The target is a DUF5615 family PIN-like protein from Cyanophyceae.

Target sequence: MVWQEVCAEKRFFITLDLDFSDVRRFPPGTHPGILLLRSRNRSRQAVLEILTRVVNEQSLTALKGCLVVADEIQTRIRRPLQNP

Starting nanobody, numbered sequentially rather than by an antibody scheme: QVQLVESGGGVVQAGGSLRLSCAASGSIGEIVYDAWYRQAPGNVRRLVAAIIVDGGRINYEDSVRGRFTISRDNAENTVSLQMNSLKPEDTAIYYCNVIDEPGGRFTFEESWGQGTQVTVSS

Computed backbone of the complex, before any changes:
């Protein structure tokens, strides 16, 4: 239900749930975008530091349709498949 | 789900001041990030100022530091941007951006306002 609302309302989805990393279930380009936060320290402050770094480095608008996986150090972006 | 409404934009002469406000309403979770962005014609949307709520950290774009002040009223869920000593290069559409945590468990929602025009004439 929450996922259907995200897609219907075209909202970028930010989560720690690793199930959303499965590109076969959630192909880039078929959703408004997913930011998956991978934090070893599950404290609120540690999670928010990762979130803040990502949104300061890139507008989430620029990442529309992407699967973005970010941890304390790096951000990896899986983009929708484009016609070459 | 959060609904954002910006106000306070307009036309002003160089050296003047404006105060932008962004009122948040709807099903609001705990707000964890407030920001103002701007987009000048022909350019990408860029960060102007941000507040990270759990730490009280405030960031400003270099070109506005000392002239702009971002502030937040937690009781009214309102974010404001006081813009002083305005310059023609500050002309842009200004957008409010909020990230909240509506259900806990590290699920966050990003919301944007529709933007408010600021025009600074020389």
């Amino acid at each position: 239900m929450v996922w259907q609302e995200v897609c219907a309302e075209k909202r970028f989805f930010i989560t720690l749930d690793l199930d959303f990393s499965d590109v076969r279930r959630f192909p880039p380009g078929t959703h408004p975008g997913i930011l998956l936060l991978r934090s070893r320290n599950r404290s609120r402050q540690a999670v928010l530091e990762i979130l803040t770094r990502v949104v300061n480095e890139q507008s989430l608008t620029a990442l529309k349709g992407c699967l973005v996986v970010a941890d304390e150090i790096q951000t990896r972006i899986r983009r929708p498949l484009q016609n070459p | 789900q959060v609904q954002l409404v910006e106000s306070g934009g307009g036309v002003v002469q160089a050296g003047g001041s404006l105060r932008l406000s962004c009122a948040a309403s709807g099903s609001i979770g705990e707000i964890v990030y407030d920001a103002w962005y701007r987009q000048a014609p022909g350019n990408v949307r860029r960060l102007v100022a941000a507040i990270i709520v759990d730490g009280g950290r405030i960031n400003y774009e270099d070109s506005v530091r000392g002239r702009f002040t971002i502030s937040r009223d937690n009781a009214e869920n309102t974010v404001s941007l006081q813009m002083n000593s305005l310059k023609p290069e500050d002309t842009a559409i200004y957008y409010c951006n909020v990230i909240d945590e509506p259900g806990g468990r590290f699920t966050f929602e990003e919301s944007w306002g529709q933007g408010t025009q600021v025009t600074v004439s020389s």

All structures and binding effects here are computational predictions, not experimental measurements.

## Step 1: positions 54 and 103

Does editing the binder with D54E and G103N strengthen or weaken the complex with the target?

The pair is predicted to strengthen it. In CDR2, the binder's Asp54 forms a salt bridge with target Arg44 and lies against target Arg44 and Leu48. Glu54 keeps these contacts and, being one methylene longer, also reaches target Gln45. Binder position 103, in CDR3, makes no lasting contact either way. Extra reach is a plausible explanation, though the edits are not tested separately. This design becomes the parent, the best so far, on which further edits are made and judged.

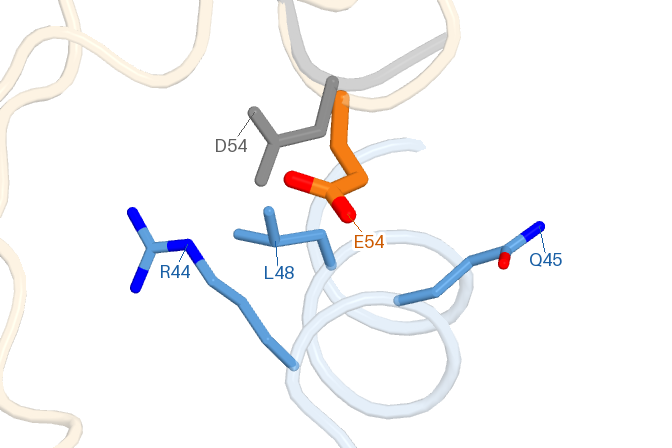
D54E beside target Arg44, Gln45 and Leu48, with the old side chain gray, the new one orange and target residues blue. Only one of the repeated predictions is pictured each time, with dashes for its possible hydrogen bonds; the text goes by what most predictions agree on, which may be fewer bonds.

## Step 2: positions 52, 109 and 110

How would you characterise the binding outcome of I52L, E109D and E110L?

Predicted binding is about unchanged, so the parent stays. In CDR2, leucine at 52 trades contact with target Thr52 for target Leu48. In CDR3, the shorter Asp109 still pairs with target Arg11. Where Glu110 only grazes target Val55 and Leu60, Leu110 rests against target Ile14 and Leu60. That looks a better chemical match, yet the combination brings no clear gain.

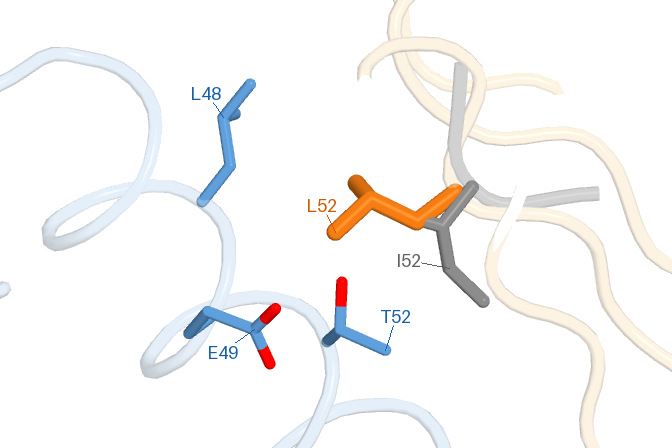
I52L with target Leu48, Glu49 and Thr52.

## Step 3: positions 99 and 108

Would I99V and F108L hurt how this binder sticks to the target?

Yes, they are predicted to hurt badly, and neither is kept. In the parent's CDR3, Ile99 touches target Leu51 and Val55, while Phe108 covers a hydrophobic patch of target Ile14, Leu37, Val47, Leu48 and Leu51 and hydrogen-bonds to that Ile14, backbone to backbone. The smaller replacements may fill this surface poorly, but the variant cannot be placed reliably, so its contacts are unknown.

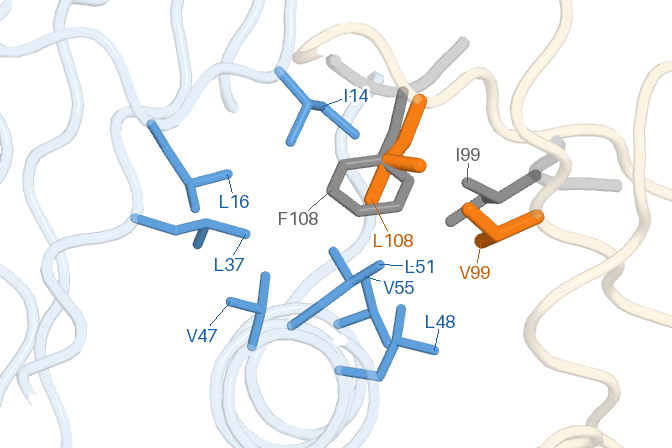
F108L and I99V with target Ile14, Leu16, Leu37, Val47, Leu48, Leu51 and Val55.

## Step 4: positions 109 and 110

Do E109D and E110M strengthen or weaken the complex?

They are predicted to do neither, and the parent stands. The binder's Asp109 again preserves the salt bridge to target Arg11, and Met110 settles against target Leu60, which the glutamate only brushes. As in step 2, a hydrophobic residue at 110 alongside Asp109 adds contact without an evident benefit.

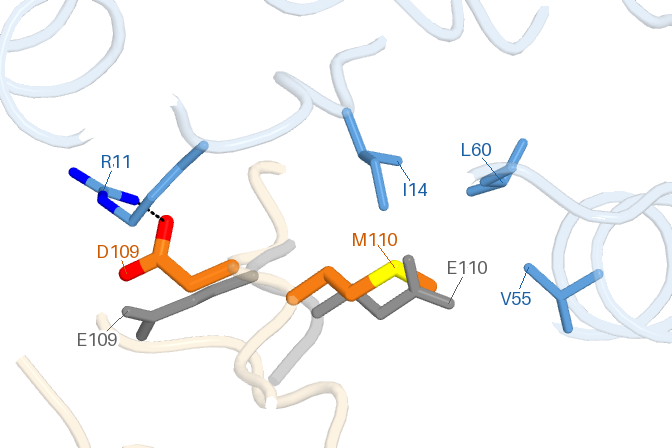
E110M and E109D with target Arg11, Ile14, Val55 and Leu60.

## Step 5: positions 101 and 110

What is the binding outcome of E101D with E110L?

Predicted binding improves, making this the new parent. In CDR3, Asp101 retains the salt bridge to target Arg44, and Leu110 replaces glutamate's glancing contacts with packing against target Phe12 and Leu60. The binder shifts: its Tyr37 moves a hydrogen bond from the backbone of target Val55 to that of target Leu60, and its Tyr37 and Arg45 engage target Thr61. Its Tyr33 lets go of target Thr52 and Asn56.

Leucine suits its nonpolar neighbours, but it also appears in step 2, so the gain may depend on the combination and the new pose.

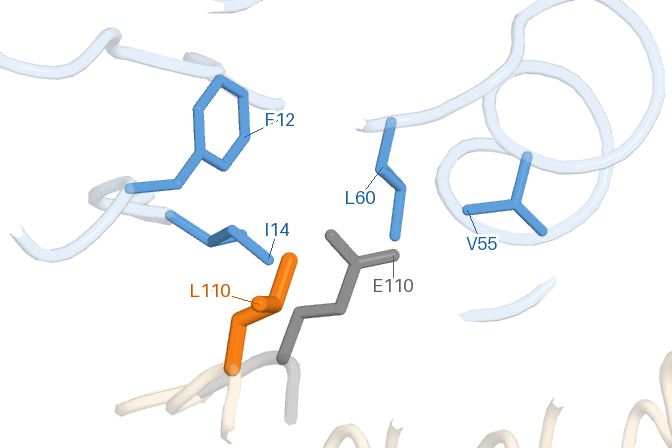
E110L with target Phe12, Ile14, Val55 and Leu60.

## Step 6: positions 30 and 108

Would E30D and F108H hurt the binder's hold on the target?

Yes, the predicted damage is large, and both are dropped. The parent's Glu30, in CDR1, pairs with target Arg44, and its Phe108 occupies the hydrophobic patch. No dependable pose emerges for the variant. Histidine's smaller, more polar ring probably suits that patch poorly, although shortening the acid at 30 could contribute.

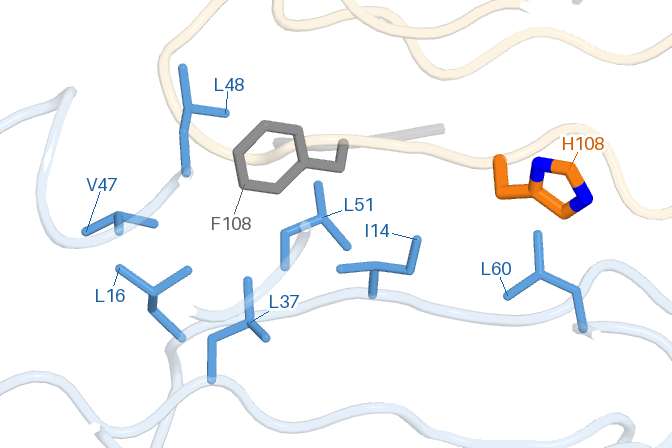
F108H, with the variant laid onto the parent's pose, among target Ile14, Leu16, Leu37, Val47, Leu48, Leu51 and Leu60.

## Step 7: positions 52 and 101

Is the complex stronger or weaker with I52F and D101S?

It is predicted to be weaker, so the parent remains. The binder's Phe52 contacts target Leu48 and Thr52, where Ile52 contacts target Thr52 and Val55. The short, neutral Ser101 gives up the salt bridge to target Arg44. The pose also moves, separating binder Tyr37 from target Leu60 and Thr61. Either the lost charge or the added bulk could be responsible.

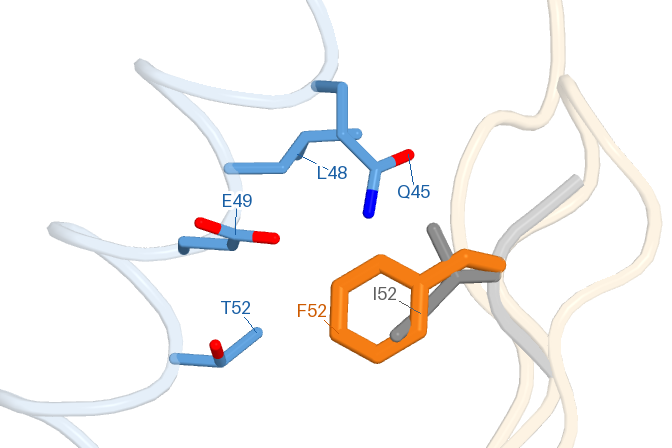
I52F, with the parent laid onto the new pose, near target Gln45, Leu48, Glu49 and Thr52.

## Step 8: positions 33 and 101

How would you describe binding after Y33I and D101E?

Modelled binding is impaired, and the parent is retained. In CDR1, Tyr33 lies against target Val55 and Leu60, whereas Ile33 meets target Leu51 and Thr52. Glu101 still pairs with target Arg44. In a shifted pose, binder Glu54 and Arg57 gain salt bridges to target Arg44 and Glu49, while binder Tyr37 and Arg45 lose their contacts around target Leu60 and Thr61. New salt bridges evidently do not guarantee a better design.

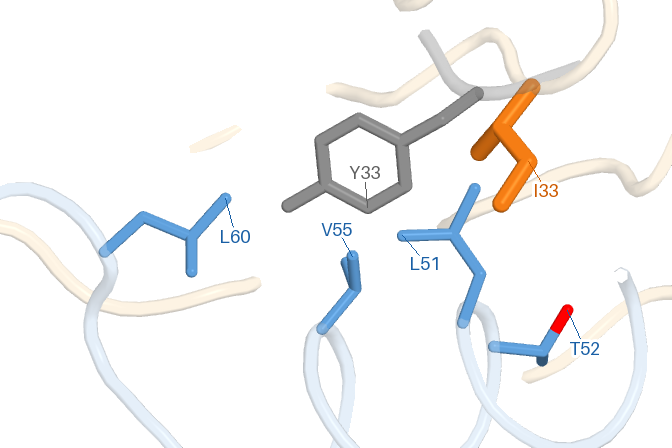
Y33I with target Leu51, Thr52, Val55 and Leu60.

## Step 9: positions 57 and 108

Would R57H and F108W hurt how the binder sticks?

Yes, they are expected to hurt greatly, and neither carries forward. Binder position 57, in CDR2, only skims the target with either side chain. Trp108 covers much of the hydrophobic patch and gains a backbone hydrogen bond with target Ile14, but misses target Leu37. Binder Phe106 loses target Val47, and binder Tyr37 loses target Leu60 and Thr61. The larger ring may fit awkwardly, though its effect is not isolated.

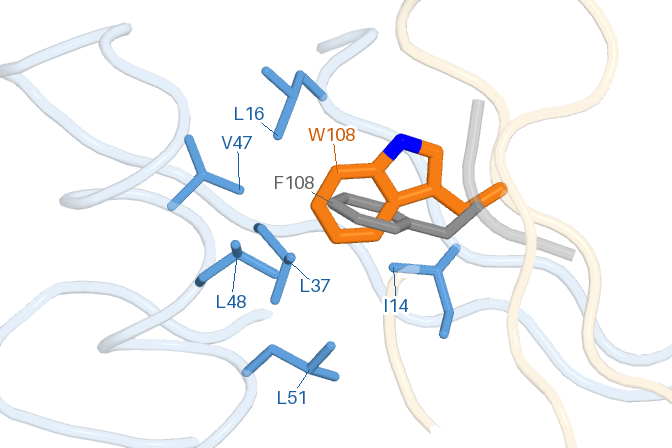
F108W with target Ile14, Leu16, Leu37, Val47, Leu48 and Leu51.

## Step 10: positions 33 and 52

Do Y33I and I52L strengthen or weaken the complex?

They strengthen it in the prediction, and both enter the parent. Binder position 33 moves from target Val55 and Leu60 to Leu51 and Thr52, and position 52 from target Thr52 and Val55 to Leu48. Both aliphatic side chains now lie along the same target helix. Binder Glu54 and Arg57 gain salt bridges to target Arg44 and Glu49, while binder Tyr37 releases target Leu60 and Thr61.

Each edit has appeared before without a gain, which suggests that their value depends on the residues around them.

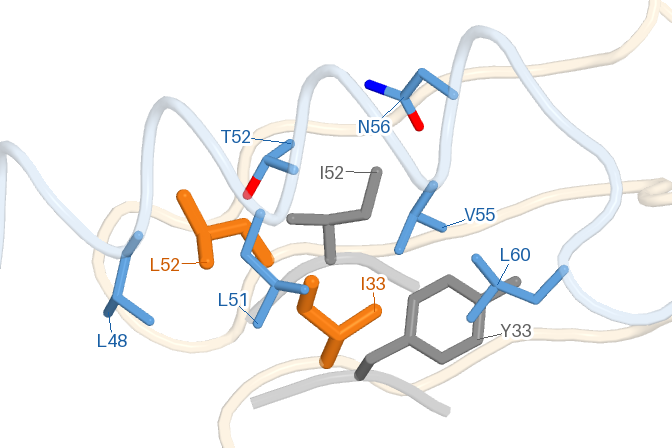
Y33I and I52L with target Leu48, Leu51, Thr52, Val55, Asn56 and Leu60.

## Step 11: positions 58 and 100

How would you characterise the effect of I58T and D100T?

Computed binding is essentially unchanged, and the edits are not adopted. Neither binder position, 58 in CDR2 or 100 in CDR3, touches the target consistently before or after. The salt bridge from binder Glu54 to target Arg44 disappears without an apparent net cost.

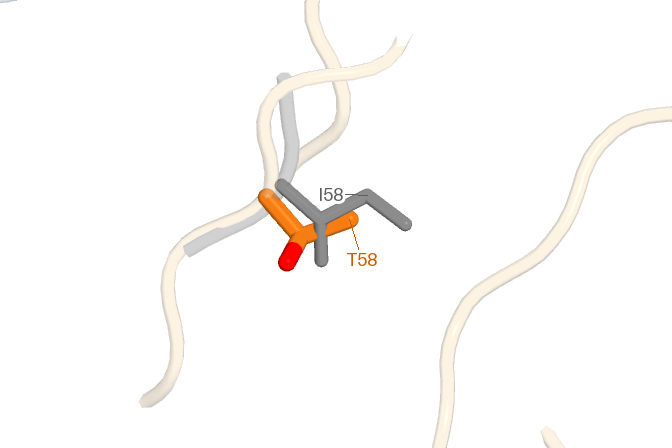
I58T, with no target residue near enough to be drawn.

## Step 12: positions 58 and 101

Would I58T and D101E hurt the binder's grip?

Yes, a large loss is predicted, so the parent stays. Binder position 58 still makes no regular contact, and Glu101 pairs with target Arg44 just as Asp101 does. The contacts do not explain this result.

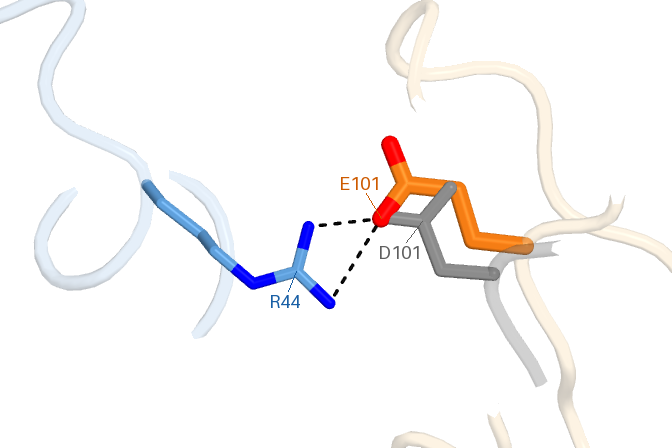
D101E beside target Arg44.

## Step 13: positions 101, 105 and 109

Do D101E, R105N and E109D make the complex stronger or weaker?

They are predicted to make it much stronger, and this becomes the parent. The binder's Arg105 has no stable partner, but the compact Asn105 nestles against target Phe13 and Thr15 and hydrogen-bonds to the latter. Glu101 keeps the bridge to target Arg44. Position 109 leaves target Met1 and only brushes target Glu9, Lys10 and Arg11.

The binder also shifts. In the resulting pose, its Phe106 sits on the hydrophobic patch, and its Phe106, Phe108 and Leu110 make backbone hydrogen bonds with target Ile14, Phe12 and Lys10, like a neighbouring strand. Asn105 may favour this arrangement, but no single edit can take the credit. D101E has now accompanied both a large loss and a large gain.

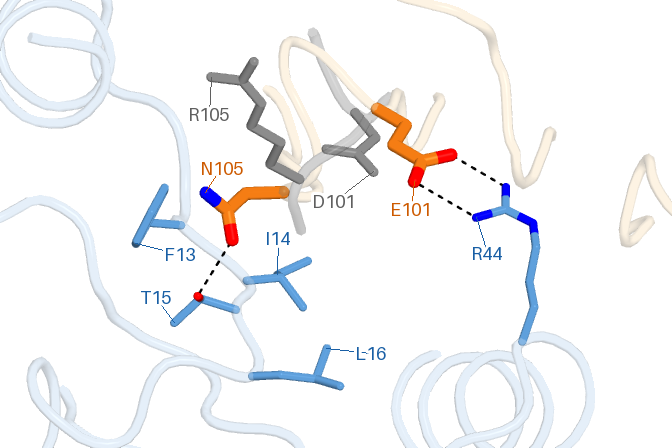
R105N and D101E, with the preceding parent laid onto the new pose, near target Phe13, Ile14, Thr15, Leu16 and Arg44.

## Step 14: positions 58, 100 and 107

What happens to binding with I58T, D100A and T107S?

Predicted binding is severely impaired, and the edits are discarded. In this parent, Asp100 forms a salt bridge with target Arg11, while Thr107 leans on and hydrogen-bonds to the same arginine. Ala100 and Ser107 lose these contacts, and position 58 still has none. Releasing target Arg11 is a likely cause. That would fit step 11, where binder Asp100 has no partner and its replacement is tolerated.

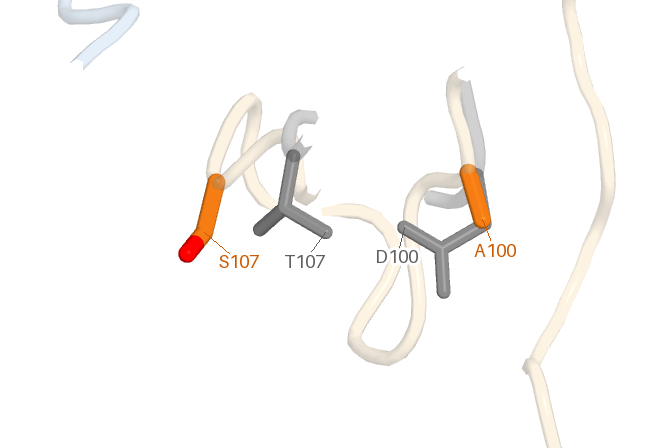
T107S and D100A, with the parent laid onto the new pose and no target residue near enough to be drawn.

## Step 15: positions 54 and 57

Would E54D and R57Y hurt how the binder holds on?

Yes, they are predicted to hurt considerably, and the parent is kept. The binder's shorter Asp54 retains the salt bridge to target Arg44 but no longer packs against it or target Leu48. Tyr57 touches target Gln45, Leu48 and Glu49, replacing arginine's salt bridge to that glutamate with a hydrogen bond. As the pose shifts, binder Ile33 and Leu52 lose target Leu51 and Leu48. The new contacts apparently cannot offset the lost charge pairing and helix packing.

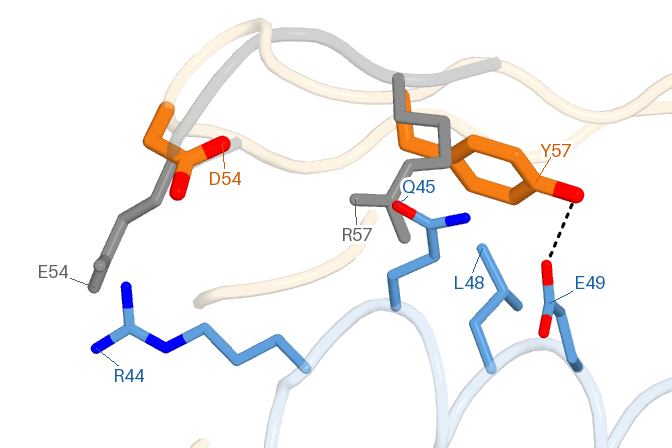
R57Y and E54D, with the parent laid onto the new pose, near target Arg44, Gln45, Leu48 and Glu49.

## Step 16: positions 99, 105 and 110

Do I99H, N105A and L110K strengthen or weaken the complex?

They are predicted to weaken it sharply, and none is kept. In the parent, Ile99 contacts target Ile14 and Leu51, Asn105 hydrogen-bonds to target Thr15, and Leu110 sits among target Lys10, Phe12, Pro32 and Lys64. The variant has no trustworthy pose, so explanations are tentative: histidine brings polarity to a greasy surface, alanine removes a hydrogen-bonding side chain, and lysine puts positive charge near target lysines.

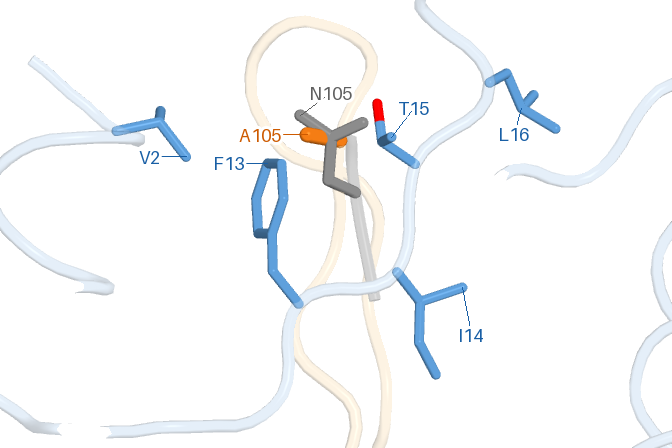
N105A with target Val2, Phe13, Ile14, Thr15 and Leu16.

## What the target favours

The best design overall comes from step 13 and is predicted to bind far better than the start. It carries Y33I, I52L, D54E, G103N, R105N, E109D and E110L, with position 101 back at glutamate.

Final sequence: QVQLVESGGGVVQAGGSLRLSCAASGSIGEIVIDAWYRQAPGNVRRLVAAILVEGGRINYEDSVRGRFTISRDNAENTVSLQMNSLKPEDTAIYYCNVIDEPNGNFTFDLSWGQGTQVTVSS

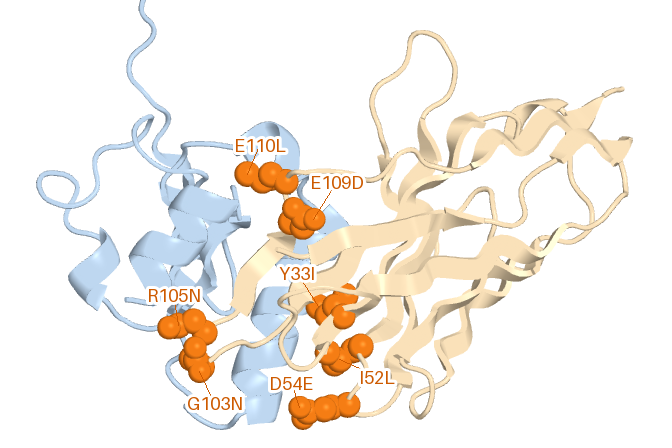
The whole final complex, with the target pale blue, the binder pale orange and side chains that differ from the start as orange spheres.

The predictions favour a CDR3 that pairs with the target's backbone from Lys10 to Ile14 and covers the nearby nonpolar surface with Ile99, Phe106, Phe108 and Leu110. Beside it, the binder's aliphatic Ile33 and Leu52 meet target Leu51 and Leu48.

Around this core, they favour matched polar partners: binder acids at 54 and 101 for target Arg44, binder Arg57 for target Glu49, binder Asp100 and Thr107 for target Arg11, and binder Asn105 for target Thr15. Glutamate features in the better designs at 54, while the preferred acid at 101 seems to depend on context.

The changes to avoid are replacing binder Phe108 with leucine, histidine or tryptophan, making Ile99 smaller or polar, putting lysine at 110, and removing side chains that pair with the target's charges. Each was tested alongside other edits, so these cautions rest on how combinations fare in the predictions.